Interviewer: The target is a bacterial TfoX/Sxy family protein: MTEDEVLIERIRPLLEGRAGFSEKKMFGGVCFLINGNMCLGTWKGSLIVRLGKDKHEETLARPHTQPANITGRVMKGWALVEPAGLESERDLKTWVGEAATFAESLPPK

The starting antibody Fv, numbered sequentially along each chain, is: VH: QVQLVQSGAEVKKPGASVKVSCKAFGYNITVSELHWVRQAPGQGLEWVGWILFLEDWRRYAQKFQGRVTMTRDTSISTAYMELSRLRSDDTAVYYCARESTHIGDIALDYWGQGTMVTVSS VL: DIQMTQSPSSVSASVGDRVTIACQASQSIRNYLNWYQQRPGKAPQLLIYKASSLESGVPSRFSGSGSGTDFTLTINSLQPEDFATYYCQQDYGLPLTFGGGTKLEIK

Modelled complex:
């Protein structure tokens, strides 16, 4: 299994029971959605998470976390979590839970 | 049947702009990335950039930054690539291509037929 | 940017021959390597993804191997319809980059 496939299989059980759950292949990995809004995704073994613009600076202060820039520009409200920040299931579950809560707060698409 | 159909050939003068269209059939264009790749006559393939319709995200190769704009009209399942301030070395066939549905790759599984853009005085 | 170097730039071979085309990346790209066939006047077609996985509908005489920086496309028992130019492409990073191509000519 690739690094992305391993990470995808760790994430899916944490999200698939939520209302409005769906997933789509994007950027060689998977993007998980809630009510049609992008929640989080995988990128070369890293996690790209959406915690929102209000939390942007707080999120980037966390260990192993960088600005997400898959568009070539800093994506305010998004962060990239390096593999070292995802080693424990507790850390992964915290990131996924926070991202899911944010996505659930958005108007459905 | 997945199919991408592009607009016809264009002849332009240096300094002009060109807008190439790419209409998708047989799949939902809003849920996958669409890439643009060009090929100068007798030369290899060069990635221009991509657009993701769902979030209206885009990324362009550095050499095209500031001259290329990728847009979409989801109501007619069509993507566009506009290249401005054309130069003679922009003469090429421009392809749109769909990103594959395979996990673990960014391969381009379906390609449009190509649009020849010729820039000459 | 990750540069992709193909060799040879062209090759002549006979129907039935085994042909090998090489592709080298400027840095490790693990198995993030795809191969395309482009017949004259046509758009490229995906042959192989993830270095060695055969795209649906592609004849089994095509195979890919390699990882890291060195990759190989092999065509066993060359057929007349295999006259084309072949490109490797990395998808480890953006921008996506292609090799310079290998033109395969039938003797």
């Amino acid at each position: 299994m690739t690094e992305d496939e391993v990470l995808i299989e760790r994430i899916r059980p944490l999200l698939e029971g939520r209302a409005g759950f769906s997933e789509k292949k994007m950027f060689g990995g998977v993007c998980f959605l809630i009510n049609g809004n992008m929640c989080l995704g995988t990128w070369k073994g890293s996690l790209i998470v959406r915690l929102g613009k209000d939390k942007h600076e707080e999120t980037l202060a966390r260990p192993h976390t960088q600005p997400a820039n898959i568009t070539g520009r800093v994506m305010k409200g998004w962060a990239l979590v390096e593999p070292a920040g995802l080693e424990s299931e507790r850390d992964l579950k915290t990131w996924v839970g926070e991202a899911a809560t944010f996505a659930e707060s958005l108007p459905p698409k | 049947q997945v199919q991408l159909v592009q607009s016809g050939a264009e002849v332009k003068k240096p300094g002009a702009s060109v807008k190439v269209s790419c209409k998708a059939f047989g799949y939902n264009i809003t849920v996958s990335e669409l890439h643009w790749v060009r090929q100068a006559p007798g030369q290899g393939l060069e990635w221009v950039g991509w657009i993701l319709f769902l979030e209206d995200w885009r990324r362009y190769a550095q050499k095209f930054q500031g001259r290329v704009t990728m847009t979409r009209d989801t109501s007619i399942s069509t993507a566009y690539m506009e290249l401005s301030r054309l130069r003679s070395d922009d003469t090429a066939v421009y392809y749109c291509a769909r990103e594959s549905t395979h996990i673990g790759d960014i391969a381009l599984d379906y390609w449009g037929q190509g649009t020849m853009v010729t820039v000459s005085s | 940017d990750i540069q992709m170097t193909q060799s040879p730039s062209s090759v002549s071979a006979s129907v039935g021959d085994r042909v090998t085309i090489a592709c080298q990346a400027s840095q490790s790209i693990r198995n993030y390597l795809n191969w395309y066939q482009q017949r004259p006047g046509k758009a490229p077609q995906l042959l192989i993804y993830k270095a060695s996985s055969l795209e649906s509908g592609v004849p089994s005489r095509f195979s890919g191997s390699g990882s890291g920086t060195d990759f190989t496309l092999t065509i066993n028992s060359l057929q007349p319809e295999d006259f084309a130019t072949y490109y490797c492409q990395q998808d480890y990073g953006l921008p996506l980059t292609f090799g310079g191509g290998t033109k395969l000519e039938i003797k």

Designer: All structures and effects here come from computation, not experiment.

Interviewer: What happens with heavy-chain tryptophans in place of Glu99 and Ser100, and tyrosine in place of Ile103?

Designer: They are predicted to be severely damaging. All three original residues contact target Lys25, Glu99 through a salt bridge. The rings may crowd that patch, but the modelled pose is too uncertain to tell. The starting design remains the template.

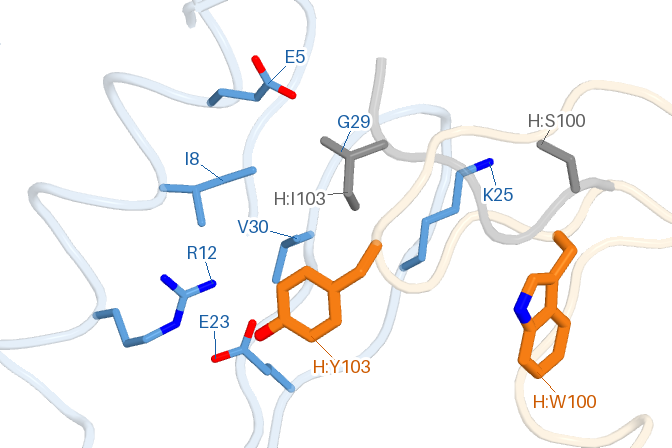
Heavy-chain Tyr103 and Trp100 are overlaid on the earlier pose near target Glu5 and Lys25, with old side chains gray, new ones orange and target residues blue. Throughout, dashed lines are the polar contacts of just the one model drawn; some don't hold up in repeat predictions, and the text doesn't count them.

Interviewer: And heavy-chain aspartate in place of Val31, with alanine in place of Asp105?

Designer: The calculation favors this design, which becomes the template. Val31 only rests against target Lys24, whereas Asp31 pairs with its charge. Ala105 gives up a backbone hydrogen bond to target Lys25. The salt bridge plausibly helps, though neither mutation is tested alone.

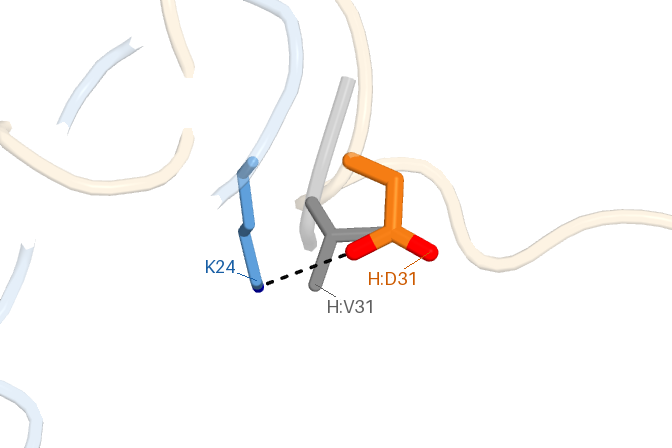
Heavy-chain aspartate in place of Val31 is shown with target Lys24.

Interviewer: What about heavy-chain valine in place of Thr30, tyrosine in place of Arg58 and isoleucine in place of Ser100?

Designer: That is predicted to be very harmful. Tyr58 gains contact with target Arg73, while the other two positions interact as before, so the contacts leave the drop unexplained.

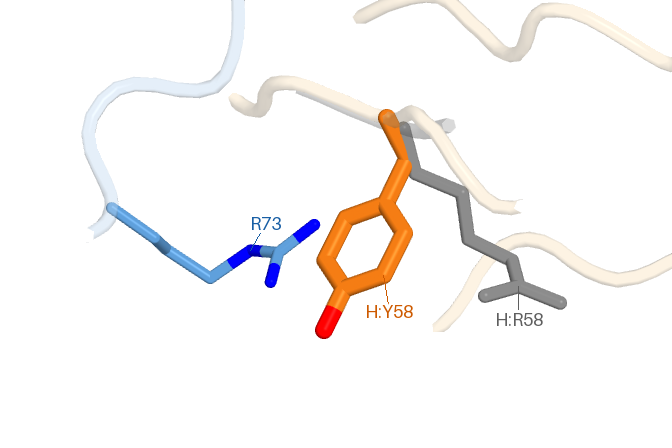
Heavy-chain tyrosine in place of Arg58 appears beside target Arg73.

Interviewer: Suppose the heavy chain has phenylalanine in place of Leu54, threonine in place of Arg58 and leucine in place of His102?

Designer: These are predicted to be tolerated, leaving the template unchanged. Phe54 adds target Leu33 to its contacts with Met26 and Met38, without evident benefit. The other two only graze the target.

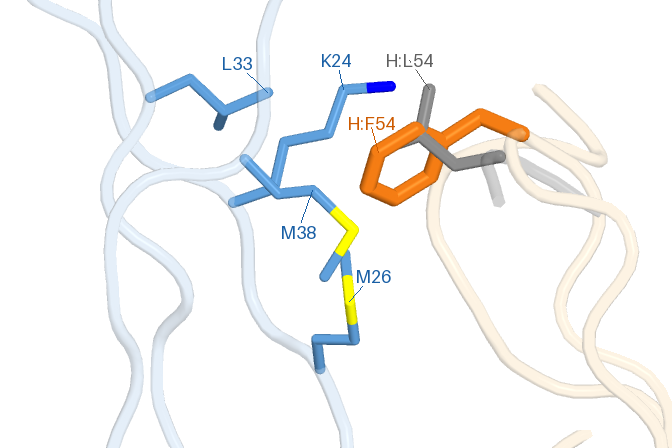
Heavy-chain phenylalanine in place of Leu54 is shown with target Met26, Leu33 and Met38.

Interviewer: How about phenylalanine in place of heavy-chain Trp57, and asparagine in place of light-chain Tyr32?

Designer: The calculation disfavors them. Phe57 keeps tryptophan's partners, but Asn32 loses tyrosine's hydrogen bond to target Asp4 and its packing against Lys44. Asparagine may be too short, though either mutation could contribute.

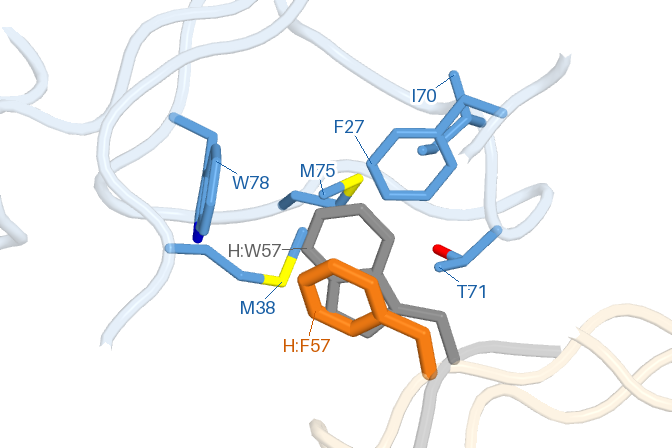
Heavy-chain phenylalanine in place of Trp57 appears among target Phe27, Met38 and Trp78.

Interviewer: And heavy-chain serine in place of Thr30, with asparagine in place of Thr101?

Designer: This polar pair is predicted to be harmless, but is not kept. Ser30 gains a backbone hydrogen bond to target Lys24, while Asn101 merely brushes target Lys25, as threonine does.

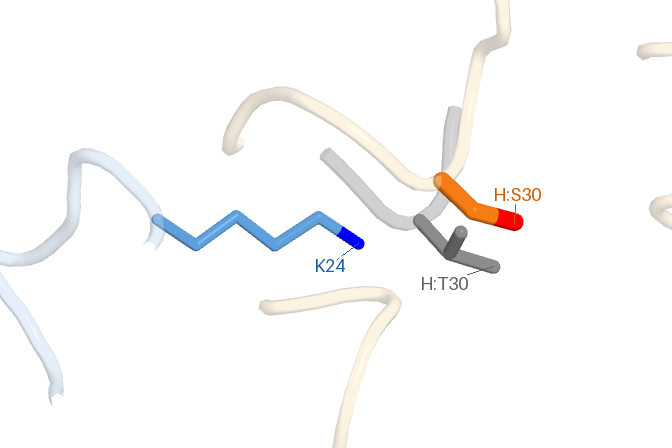
Heavy-chain serine in place of Thr30 is shown with target Lys24.

Interviewer: What of heavy-chain isoleucine in place of Trp57, glutamine in place of Thr101 and asparagine in place of Ala105?

Designer: They are predicted to be damaging. Trp57 spans target Phe27, Met38, Thr71, Met75 and Trp78, whereas isoleucine reaches only Thr71. Losing that hydrophobic cover probably outweighs the contacts Gln101 and Asn105 gain with target Lys25 and Gly28.

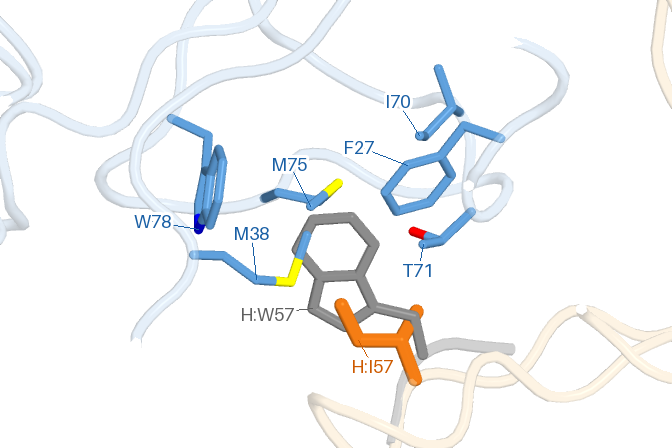
Heavy-chain isoleucine in place of Trp57 appears with target Phe27, Thr71 and Trp78.

Interviewer: What about heavy-chain serine in place of Leu52 and leucine in place of Glu55, plus light-chain aspartate in place of Tyr92?

Designer: This design is predicted to be highly advantageous and becomes the template. Ser52 largely withdraws from target Met26 and Phe27, while Leu55 trades a salt bridge with target Lys109 for contact with Phe27. Light-chain Asp92 only skims target Lys44. Relieved crowding or complementary charge might help, but the contacts do not settle it.

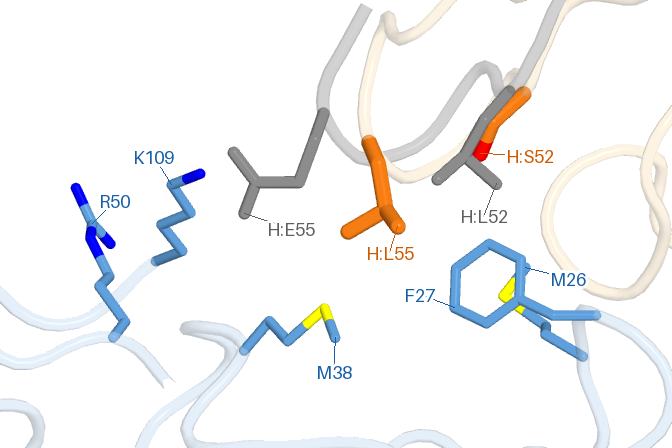
Heavy-chain Leu55 and Ser52 replace glutamate and leucine near target Met26, Phe27 and Met38.

Interviewer: And heavy-chain proline in place of Glu33 and glutamate in place of Leu55, with light-chain tyrosine in place of Leu94?

Designer: Together they are predicted to be helpful, and all three join the template. The restored Glu55 forms salt bridges with target Arg50 and Lys109, bonds to the Met38 backbone and touches Trp78. Pro33 retains contact with target Met26 and Phe27, and light-chain Tyr94 with target Trp43. No single mutation can take the credit.

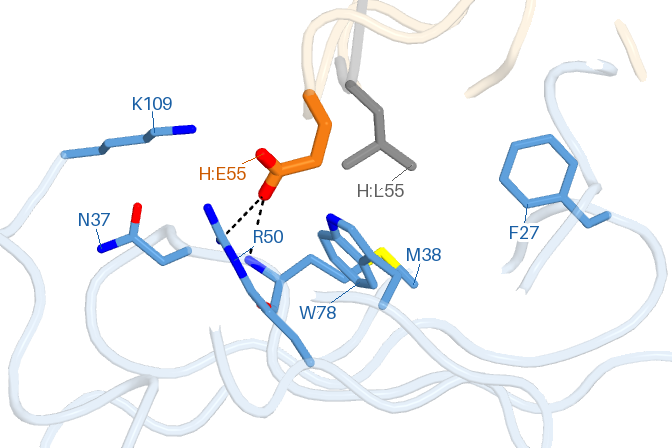
Heavy-chain glutamate in place of Leu55 is shown with target Met38, Arg50 and Lys109.

Interviewer: How do heavy-chain histidine in place of Ser52 and aspartate in place of Glu99 fare?

Designer: The calculation strongly disfavors them. His52 presses against target Met26 and Phe27, which lose contact with heavy-chain Leu54 and Trp57 respectively, suggesting crowding. The shorter Asp99 also loses the hydrogen bond to the target's Phe27 backbone.

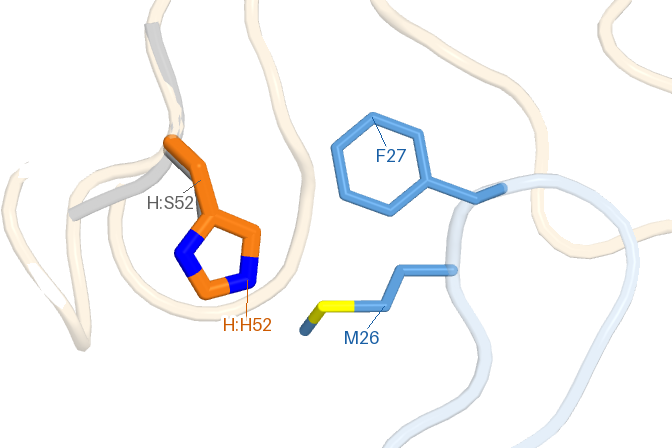
Heavy-chain histidine in place of Ser52 appears beside target Met26 and Phe27.

Interviewer: What about heavy-chain leucine in place of Glu55, with threonine in place of Arg58?

Designer: That is predicted to be neutral, so the template stands. Leu55 exchanges its salt bridges for hydrophobic contact with target Met26 and Phe27, and Thr58 gains hydrogen bonds to target Arg73. Those salt bridges therefore seem replaceable here.

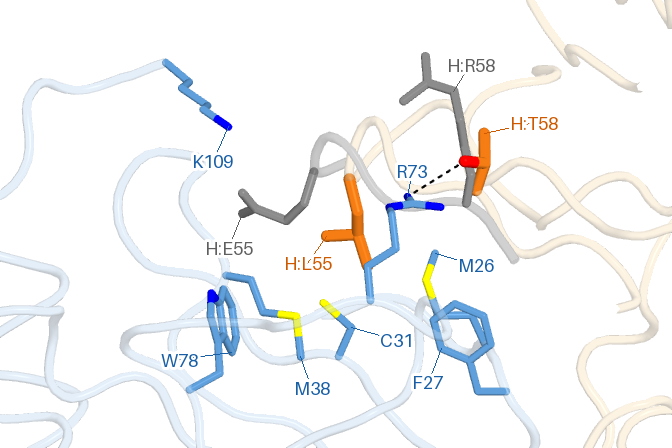
Heavy-chain Leu55 and Thr58 replace glutamate and arginine near target Phe27, Met38 and Arg73.

Interviewer: And isoleucine in place of heavy-chain Trp50, with tryptophan in place of light-chain Tyr94?

Designer: The pair is predicted to be harmful. Trp50 touches target Phe27 and Ile70, but isoleucine reaches only Phe27. Light-chain Trp94 still meets target Trp43, so the lost reach is a plausible cause.

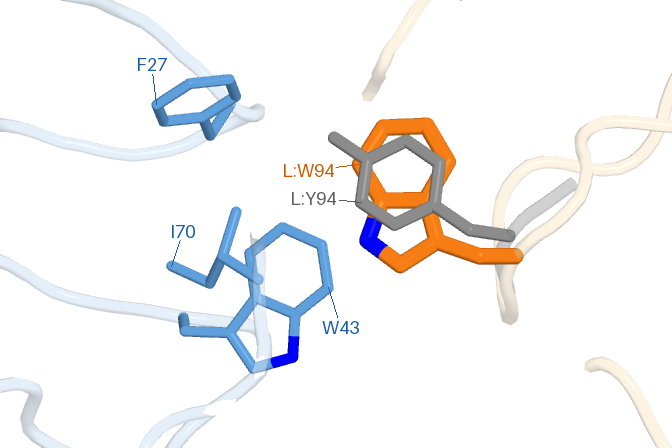
Light-chain tryptophan in place of Tyr94 is shown with target Phe27, Trp43 and Ile70.

Interviewer: Suppose the heavy chain takes aspartate in place of Ser32, serine in place of Arg59 and valine in place of Ile103?

Designer: This is disfavored by the calculation. Ser59 loses arginine's hydrogen bonds to the target backbone at Asn69 and Ile70, and Val103 loses target Lys25 and Gly29. Asp32 stays peripheral. The two shortened side chains probably cover too little.

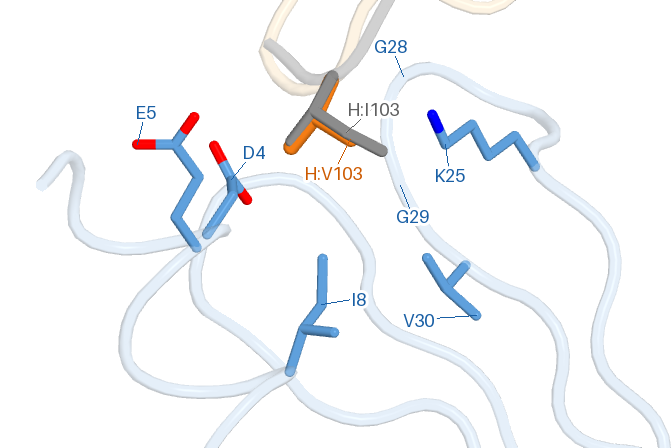
Heavy-chain valine in place of Ile103 appears with target Glu5, Ile8 and Lys25.

Interviewer: How about threonine in place of heavy-chain Arg58, and phenylalanine in place of light-chain Tyr94?

Designer: They are predicted to be tolerated, without displacing the template. Thr58 hardly engages the target. Phe94 keeps target Trp43 and adds Phe27, suggesting that tyrosine's hydroxyl is dispensable.

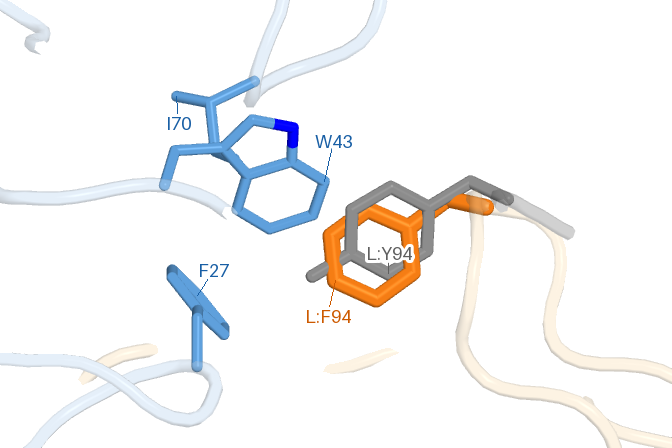
Light-chain phenylalanine in place of Tyr94 is shown with target Phe27 and Trp43.

Interviewer: What of heavy-chain leucine in place of Glu55, lysine in place of Arg59 and arginine in place of Ile103?

Designer: That design is predicted to be very damaging. Arg103 forms salt bridges with target Glu9 and Glu23 but lies near Arg12 and Lys25, which may repel it. Lys59 loses the bonds to the target backbone. Leu55 again forfeits its salt bridges, a loss tolerated earlier.

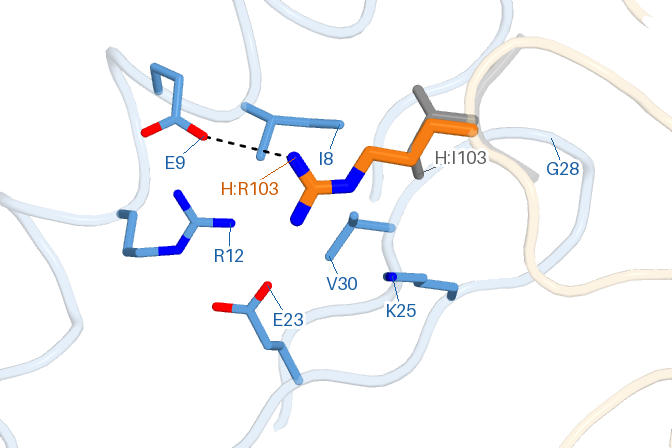
Heavy-chain arginine in place of Ile103 appears among target Glu9, Arg12, Glu23 and Lys25.

Interviewer: And heavy-chain histidine in place of Glu55 and methionine in place of Glu99, with light-chain phenylalanine in place of Tyr94?

Designer: The calculation heavily disfavors these. His55 replaces two salt bridges with a hydrogen bond to target Lys109. Met99 lies against target Met26 and Phe27 but loses the bond to the Phe27 backbone. Light-chain Phe94 keeps target Trp43 and is tolerated elsewhere, so suspicion falls on the heavy-chain pair.

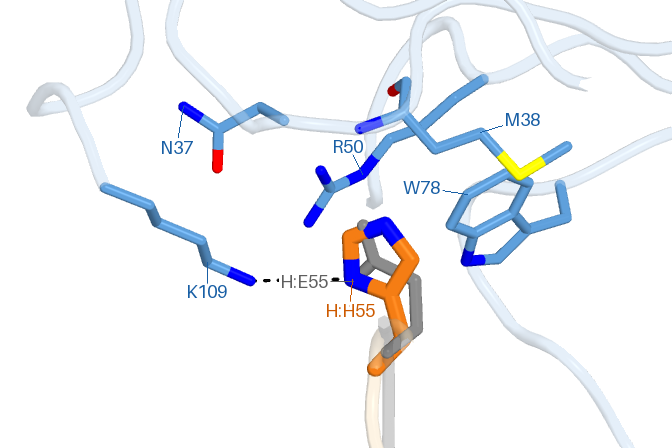
Heavy-chain histidine in place of Glu55 is shown with target Met38, Arg50 and Lys109.

Interviewer: What about heavy-chain isoleucine in place of Glu99 and tyrosine in place of Ala105, plus light-chain glutamate in place of Asp92?

Designer: They are predicted to be severely harmful. Tyr105 gains a backbone hydrogen bond with target Gly28, and light-chain Glu92 stays marginal. Isoleucine's nonpolar side chain cannot make Glu99's bond to the target's Phe27 backbone, which may contribute.

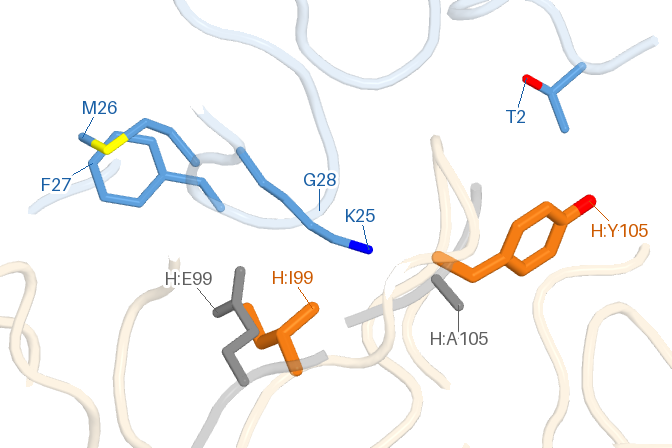
Heavy-chain Ile99 and Tyr105 replace glutamate and alanine near target Phe27 and Gly28.

Interviewer: Which design ranks best overall?

Designer: The template with heavy-chain Asp31, Pro33, Ser52 and Ala105 and light-chain Asp92 and Tyr94 is strongly favored over the start by the calculation: VH: QVQLVQSGAEVKKPGASVKVSCKAFGYNITDSPLHWVRQAPGQGLEWVGWISFLEDWRRYAQKFQGRVTMTRDTSISTAYMELSRLRSDDTAVYYCARESTHIGAIALDYWGQGTMVTVSS VL: DIQMTQSPSSVSASVGDRVTIACQASQSIRNYLNWYQQRPGKAPQLLIYKASSLESGVPSRFSGSGSGTDFTLTINSLQPEDFATYYCQQDDGYPLTFGGGTKLEIK

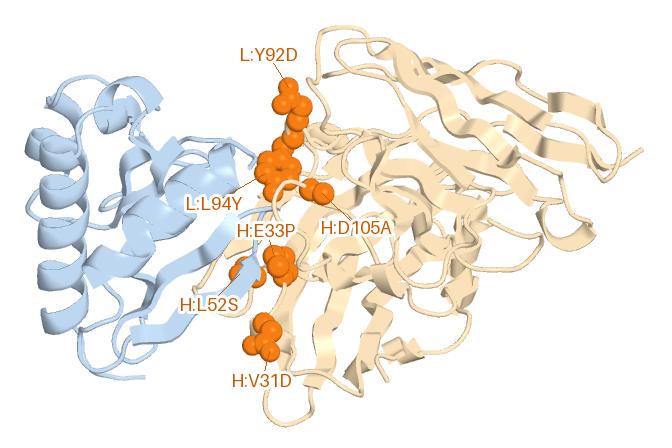
The whole complex shows the target in pale blue, the binder in pale orange and side chains differing from the start as orange spheres.

Interviewer: What does this target want from a binder?

Designer: The predictions favor broad aromatic cover around target Phe27 and Ile70, supplied by heavy-chain Trp50 and Trp57, with light-chain tyrosine or phenylalanine at 94 against target Trp43 and light-chain Tyr32 against target Lys44.

They also favor polar heavy-chain anchors: Asp31 for target Lys24, Arg59 for the target backbone at Asn69 and Ile70, and Glu99 for that at Phe27. Heavy-chain position 55 accepts glutamate or leucine, 52 seems best small, and 103 suits isoleucine.

With the caution that mutations come in groups, the predictions argue against shrinking either tryptophan, putting positive charge at heavy-chain 103, or replacing heavy-chain Glu99, since every design lacking it ranks far worse.